The target was a response regulator receiver protein from Desulfovibrionales: MSQHRQRLFIVEDEERIRHNLLLFFEDYEDELEVRTAATAEEALERLREEQADICLVDMRLPGINGNEFIRIAGEMGYCEHYLLHTGSIDLLDPETLAEIGLTSDDAFIKPCDLHEILHRIRQLRQQSES

The starting nanobody, numbered sequentially along its chain, was: QVQLQESGGGLVQAGGSLRLSCAASGHTPAIMVTGWFRQAPGKEREFVGAIRSRNGRTSYADSVKDRFTISRDNAKNTVYLEMNNLKPEDTAVYYCAAMWHNPIDVGNENLYHYWGQGTQVTVSS

Predicted structure:
């Protein structure tokens, strides 16, 4: 059994969406170890204790928003990669994304085919392992 | 926060070699990519090469491929740029930069969060 499962951390405040993401990724538990949080504050606390390889982040969160979460987590080294899963297309302008080190290629607009996110996760894994 | 300091610049004859250093301090475990950029007078800053912290893989601009090598000494938190067979067109201020995530495209300067002050490299004909 591989000890090289990618650690995916999902930050999503809507319970229905968080549940649907968990159900989708459950089919890939041989590749992914999945954790979730409903708020950025909870996510930062748990990531401080155990880092992740990939963070999948909603830009609109109560309290600390997704942009600020990524900046804090990035400065602390909590995740190696960051991906956005958001319904807010306005928050994807190039200046905002560049401020947190991302491009539009890192963003997935809700609703999206979750296989697209899985494909990107696999691509990022291959880059890190090469 | 992370601070970067370049050193090792200077004047060198065409065909010669020079090694630049980029020393990192502060919260260095957050660094996922360290890159080198350069800016010649009157030109836009351009990508030279980068090294990924996790696996040590390197990427280079086509113009320096096979002449420049990037390496890292983890014990010293220092990244090196070894420049060989230097040409007058390599004359520029060289900057090291770092980012806290590991994107597929490391050549986009807008993704880098930390920057050094730069070091001058001058290649005489």
């Amino acid at each position: 059994m591989s000890q090289h499962r990618q650690r995916l951390f999902i930050v999503e405040d809507e319970e229905r969406i968080r549940h649907n993401l968990l159900l989708f990724f459950e089919d890939y538990e041989d590749e992914l170890e999945v954790r979730t949080a409903a708020t950025a504050e909870e996510a930062l606390e748990r990531l401080r204790e155990e880092q992740a390889d990939i963070c999948l982040v909603d830009m609109r969160l109560p309290g600390i928003n997704g942009n600020e979460f990524i900046r804090i987590a990035g400065e602390m080294g909590y995740c190696e990669h960051y991906l956005l899963h958001t319904g807010s297309i306005d928050l994807l302008d190039p200046e905002t994304l560049a401020e947190i080190g991302l491009t539009s290629d890192d963003a997935f607009i809700k609703p999206c085919d979750l296989h697209e996110i899985l494909h990107r996760i696999r691509q990022l894994r291959q880059q890190s392992e090469s | 926060q992370v601070q970067l300091q370049e050193s090792g610049g200077g004047l060198v004859q065409a065909g010669g070699s020079l090694r630049l250093s980029c020393a990192a301090s502060g919260h260095t475990p957050a660094i996922m990519v360290t890159g080198w950029f350069r800016q010649a007078p009157g030109k836009e800053r351009e990508f030279v090469g980068a090294i990924r912290s996790r696996n040590g893989r390197t990427s280079y601009a086509d113009s320096v491929k096979d002449r420049f090598t990037i390496s890292r000494d983890n014990a010293k938190n220092t990244v090196y740029l070894e420049m060989n067979n230097l040409k007058p067109e390599d004359t520029a201020v060289y900057y090291c930069a770092a980012m806290w995530h590991n994107p597929i495209d490391v050549g986009n300067e807008n993704l880098y969060h930390y920057w050094g002050q730069g070091t001058q490299v001058t290649v005489s004909s």

All structures and binding outcomes here were predicted by computer, not measured.

## Variant 1

We began with A30S/I104H. The binder's Ala30, in CDR1, grazed target residues Gly74 to Gly77, while Ile104, in CDR3, rested against the target's Gln123 and Leu124. Predicted binding was weaker, and no reliable pose emerged. A polar histidine may have suited the leucine surface less well.

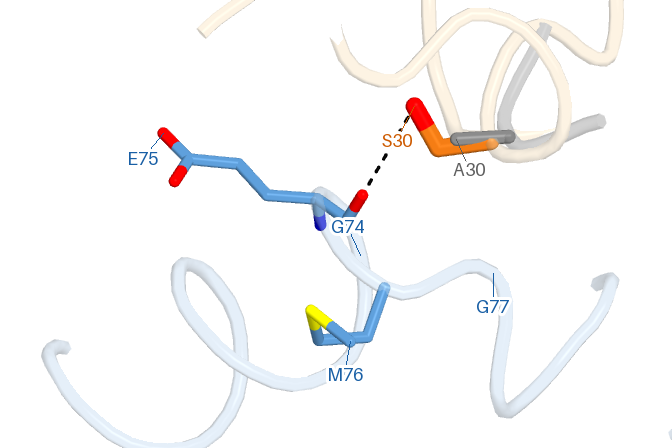
A30S is shown near target Gly74 to Gly77, with the old side chain gray, the new one orange and target residues blue. Here and below, any dashes link polar atoms that lie close in one sampled model; a bond that most other predictions lack is treated as absent in the text.

## Variant 2

N55L/H113S replaced CDR2's Asn55, which hydrogen-bonded to the target backbone at Gln127 and Ser128, and CDR3's His113, which brushed target Glu99 to Gly101. The pair was predicted to weaken binding. Its placement was uncertain, but leucine's side chain cannot form hydrogen bonds, a plausible cost.

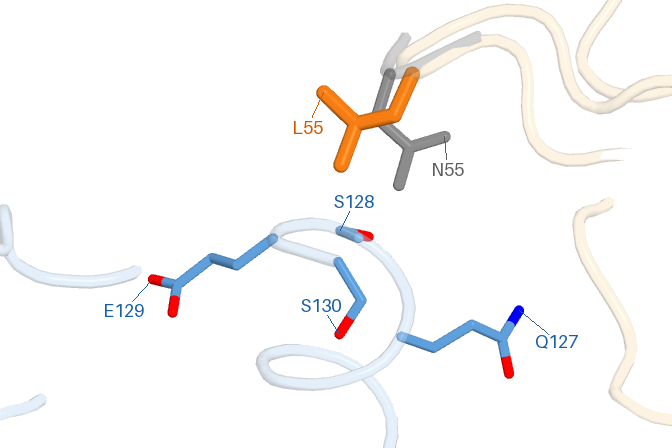
N55L appears beside target Gln127 to Ser130.

## Variant 3

In A30Y/R57S/N110M, Ala30 changed along with Arg57, which lay against target Ser130 and bonded to its backbone, and Asn110, which just reached target Ala98. This was expected to reduce affinity. With no dependable structure, crowding by tyrosine and serine's shorter reach both remained possible causes.

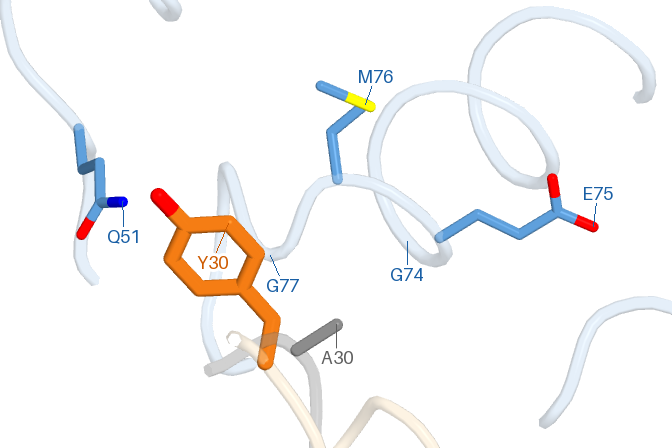
A30Y is drawn with target Gln51 and Gly74 to Gly77.

## Variant 4

H101T/I104V/H113F altered Ile104, His113 and also His101, which contacted the target's Tyr82, Gly101 and Leu102 and bonded to that glycine's backbone. The combination was predicted to be deleterious. No clear pose resulted, though threonine may have been too short to keep the bond.

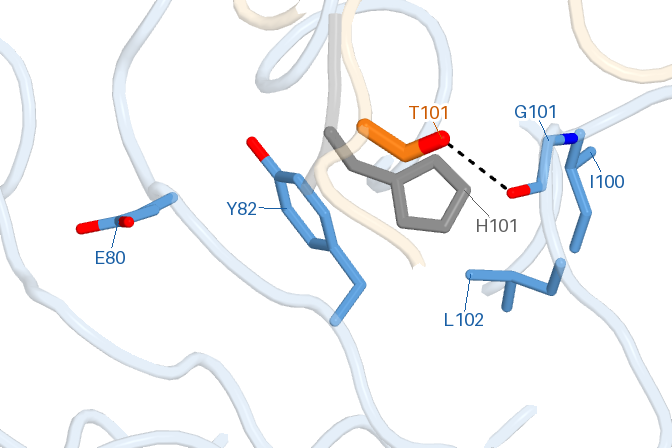
H101T is seen among target Tyr82, Gly101 and Leu102.

## Variant 5

W100Y/N110D changed the peripheral Asn110 and the binder's Trp100, which nestled against target Arg71, Gly74, Glu75 and Tyr82. Predicted binding came out weaker, with the geometry unresolved. Perhaps the smaller ring covered this largely helical patch less fully.

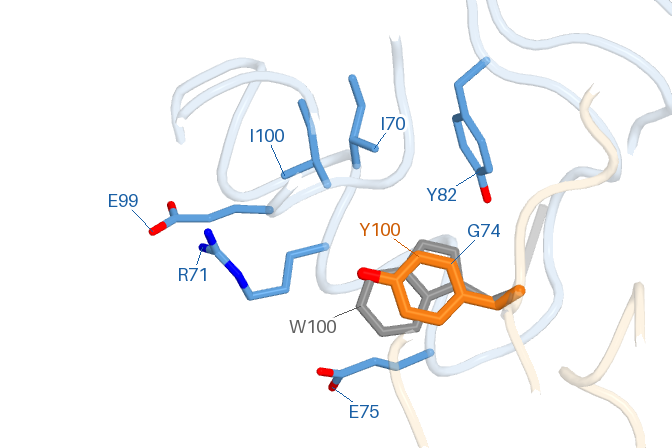
W100Y appears with target Arg71, Gly74, Glu75 and Tyr82.

## Variant 6

I104Y/H113F put tyrosine where Ile104 met target Gln123 and Leu124, and phenylalanine where His113 skimmed target Glu99 to Gly101. These replacements were predicted to weaken binding, so the starting sequence remained the best design so far. There were no trustworthy contacts to explain why.

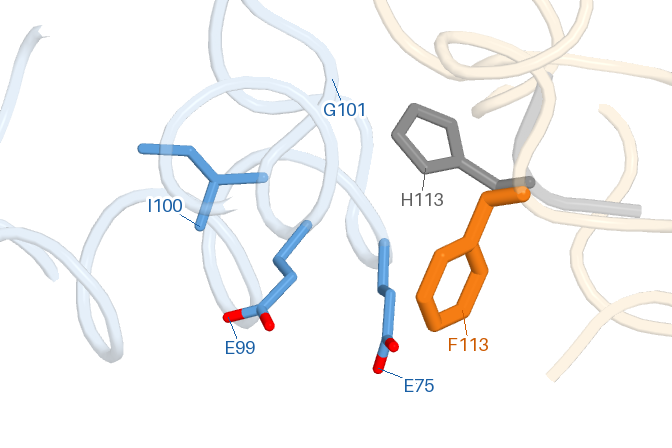
H113F is shown near target Glu75 and Glu99 to Gly101.

## Variant 7

H101N/H113Q exchanged two binder histidines: His101, bonded to the backbone of target Gly101, and the lightly engaged His113. Predicted binding was much stronger, and this became the best design so far.

Asn101 hydrogen-bonded to the target backbone at both Tyr82 and Gly101, and its neighbor Trp100 gained a bond to the backbone of target Ile100. A compact amide, able to donate and accept hydrogen bonds, probably suited bridging these two stretches of chain. Gln113 stayed marginal, although its contribution could not be separated.

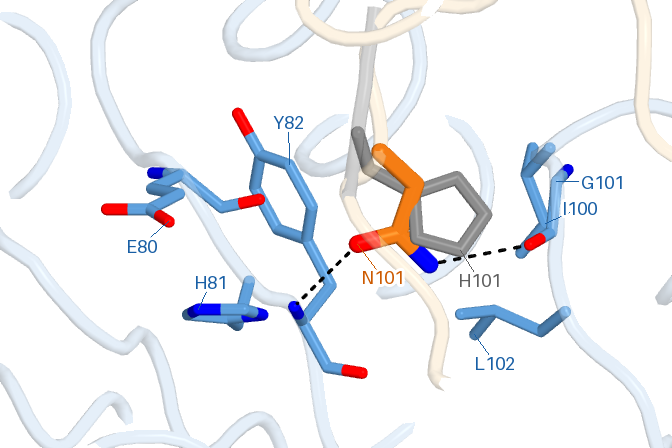
H101N is drawn with target Tyr82, Ile100 and Gly101.

## Variant 8

On that background, N101S/I104V shortened both the bridging Asn101 and Ile104, which now leaned on target Leu124. The pair was expected to reduce affinity sharply. The pose was uncertain, but serine may have failed to span the backbone sites, and valine offered less nonpolar surface.

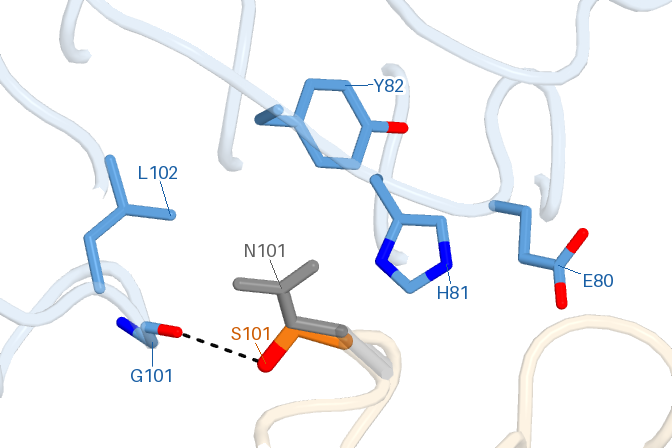
N101S appears near target Tyr82 and Gly101.

## Variant 9

R54P/Y114E removed Arg54, which formed a salt bridge with target Glu80, and Tyr114, which grazed target Glu75. This was predicted to be strongly deleterious, and no convincing complex emerged. Losing a positive charge and adding a negative one near glutamates probably hurt, and proline may have distorted CDR2.

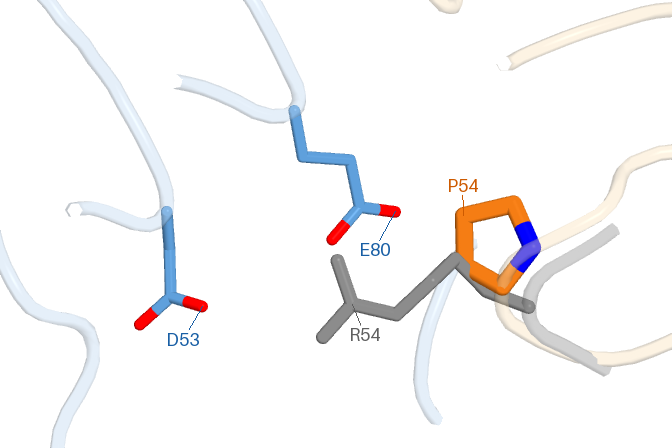
R54P is shown with target Asp53 and Glu80.

## Variant 10

N102I/N110G changed Asn110, at the fringe by target Ala98, and the well-connected Asn102. The latter sat against target Glu80 and His81, bonding to Glu80 through its side chain and to Glu80, His81 and Gln127 through its backbone. Predicted binding was far weaker.

Ile102 kept the packing and the backbone bonds to Glu80 and His81, but lost the others. The binder's His27 and Asn55 also lost bonds to target Met76 and Gln127, respectively, despite some added packing elsewhere. This suggested that nonpolar bulk could not substitute for the amide.

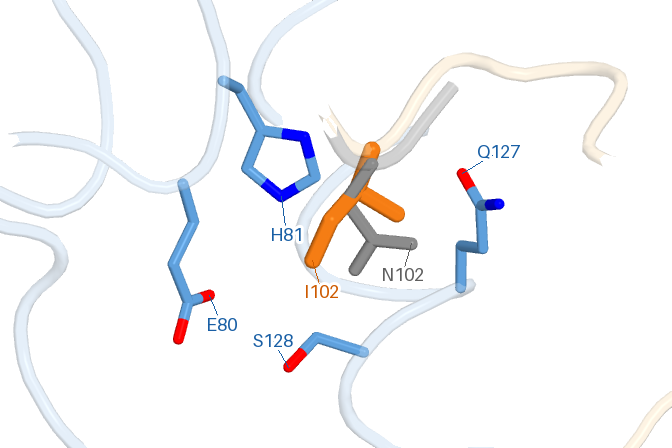
N102I is seen beside target Glu80, His81 and Gln127.

## Variant 11

R52K/N102R replaced that same Asn102 together with Arg52, which touched and hydrogen-bonded to target Gln127. It was predicted to weaken binding greatly, leaving no dependable pose. Even with target Glu80 nearby, arginine may have been too long for a site where the backbones met closely.

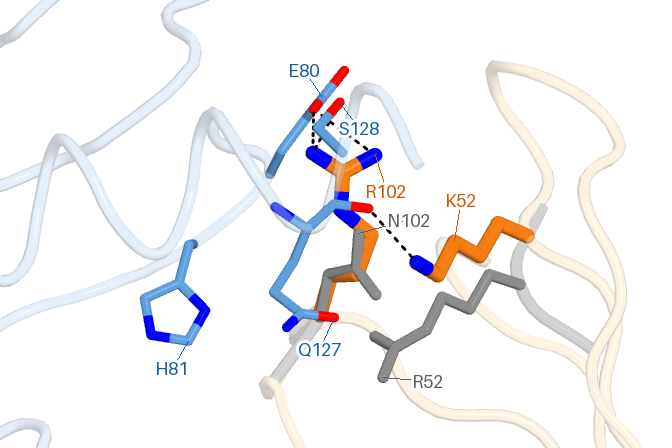
R52K/N102R appears with target Glu80, His81 and Gln127.

## Variant 12

A30R/R57S/I104D changed Ala30, near target Gly74 to Gly77, Arg57, on target Ser130, and Ile104, on target Leu124. A large reduction in affinity was expected. The contacts could not be resolved, but placing a charged aspartate against leucine was one likely penalty.

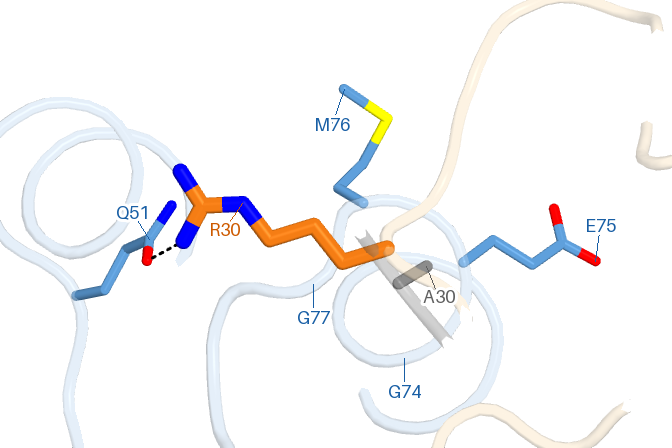
A30R is drawn near target Gln51 and Gly74 to Gly77.

## Variant 13

A30R/W100N enlarged the lightly touching Ala30 and shrank Trp100, which covered target Arg71, Gly74, Glu75, Tyr82 and Ile100. Predicted binding was much weaker, with no reliable placement. As with tyrosine earlier, losing the broad indole surface was a reasonable explanation, though neither replacement was tested alone.

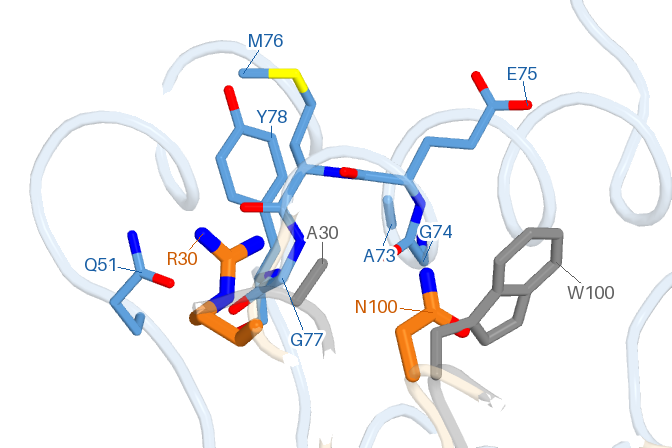
A30R/W100N is overlaid on the earlier design's pose, near target Ala73 to Tyr78.

## Variant 14

R52G/N55T removed the Arg52 side chain from target Gln127 and replaced Asn55, bonded to the target backbone at Gln127 and Ser128. The pair was predicted to be beneficial, and both replacements were carried forward.

Gly52 made no lasting contact, while Thr55 kept the Ser128 bond and settled against that residue. The binder's Arg57 gained a bond to the Gln127 backbone, and its Met32 reached target Gly77. CDR2 may have fitted more comfortably, outweighing the loss of Asn102's bond to Gln127 and the approach of binder Arg54 to the like-charged target Arg7.

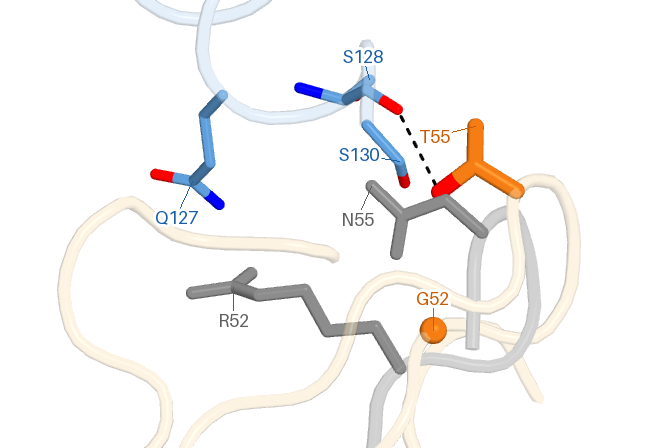
R52G/N55T is shown with target Gln127, Ser128 and Ser130.

## Variant 15

R57N/Y114A shortened Arg57, now lying along target Gln127, and Tyr114, at the edge of target Glu75. This was expected to reduce affinity substantially. No firm pose was obtained, but asparagine may have lacked the reach to hold Gln127.

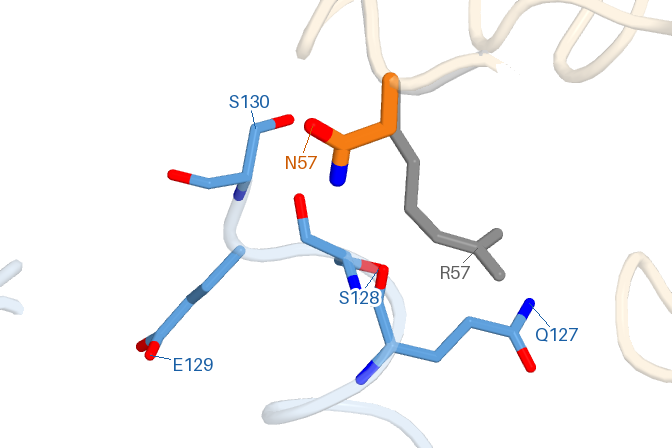
R57N is superimposed on the earlier design's pose, beside target Gln127 to Ser130.

## Variant 16

G56H/R57H/N102Q altered Gly56, which had no persistent contact, Arg57, on target Gln127, and Asn102, on target Glu80 and His81. The set was predicted to be highly deleterious, and its geometry was unclear. Glutamine retained an amide, but its extra carbon may have misplaced it; the histidines could also have disturbed CDR2.

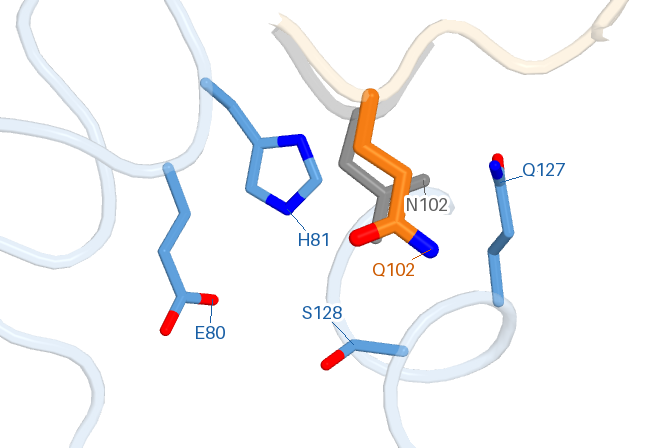
N102Q appears near target Glu80, His81 and Gln127.

## Variant 17

R57E/N101F reversed the charge of Arg57, beside target Gln127, and replaced the Asn101 bridge between target Tyr82 and Gly101. Predicted binding was far weaker, without a credible pose. Phenylalanine's ring could not make the bridging bonds, nor could glutamate donate one to a backbone carbonyl, so either might have been responsible.

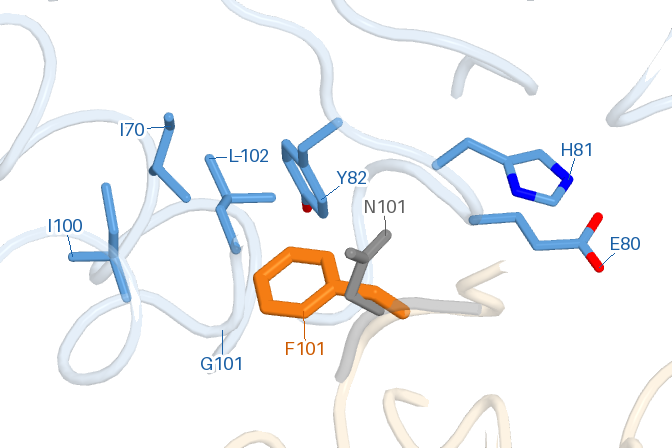
N101F is laid onto the earlier design's pose, among target Tyr82, Ile100 and Gly101.

## Variant 18

R57K/L111I/Y114W changed Arg57, on target Gln127, Leu111, against target Ala98 and Gly101 to Thr103, and Tyr114, which skirted target Glu75. Together they were predicted to strengthen binding, and all were kept.

Lys57 preserved the Gln127 contacts and also rested on target Ser130. Ile111 retained only target Ala98 and Gly101, and Trp114 had no stable partner. A long, positive side chain seemed to suit position 57, but the contacts did not clearly explain the gain.

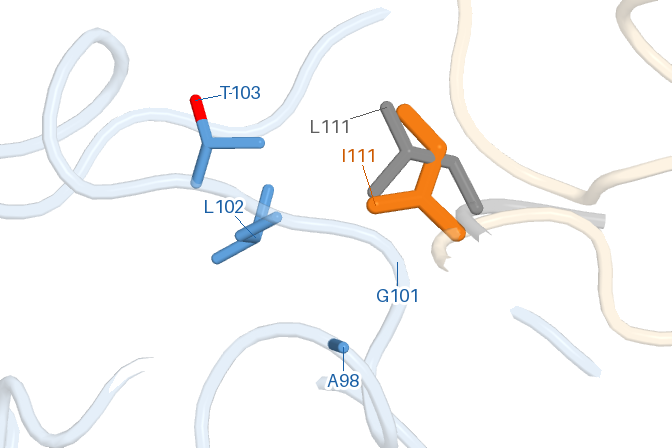
L111I is drawn with target Ala98 and Gly101 to Thr103.

## What the predictions favored

The best design overall carried R52G/N55T/R57K/H101N/L111I/H113Q/Y114W. Its interface was modelled with confidence, and its predicted binding was much stronger than that of the starting nanobody.

Its sequence was: QVQLQESGGGLVQAGGSLRLSCAASGHTPAIMVTGWFRQAPGKEREFVGAIGSRTGKTSYADSVKDRFTISRDNAKNTVYLEMNNLKPEDTAVYYCAAMWNNPIDVGNENIYQWWGQGTQVTVSS

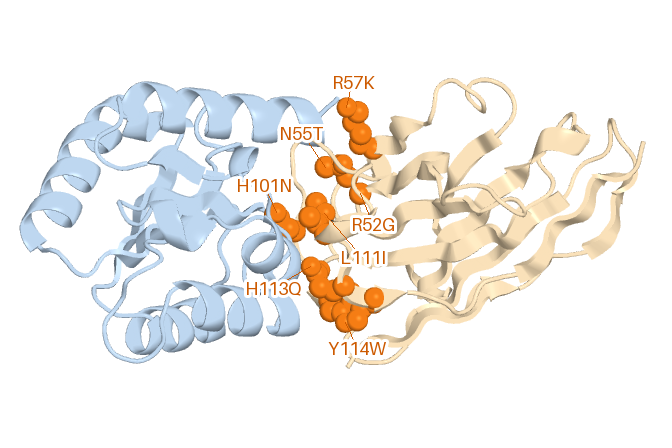
The whole complex shows the target in pale blue, the binder in pale orange and the replaced side chains as orange spheres.

Because replacements always came in groups, the lessons for single positions remained inferences. The predictions favored a CDR3 core with a broad tryptophan at 100, spanning the target's Arg71 to Glu75 surface and Tyr82, followed by compact amides. Asn101 bridged the target backbone at Tyr82 and Gly101, and Asn102 paired with target Glu80 and His81. Nonpolar isoleucines at binder positions 104 and 111 met the target around Leu124 and Ala98, respectively.

In CDR2, the predictions favored Arg54 beside target Glu80, glycine at 52 combined with threonine at 55 against target Ser128, and a long, positive hydrogen-bond donor at 57 for target Gln127. CDR1 added His27, a small Ala30 and Met32 along target Glu75 to Glu80.

The replacements to avoid, judging by the predictions, were those that shrank Trp100, disturbed either asparagine, put polar groups at 104 or bulk at 30, or removed the positive side chains at 54 and 57.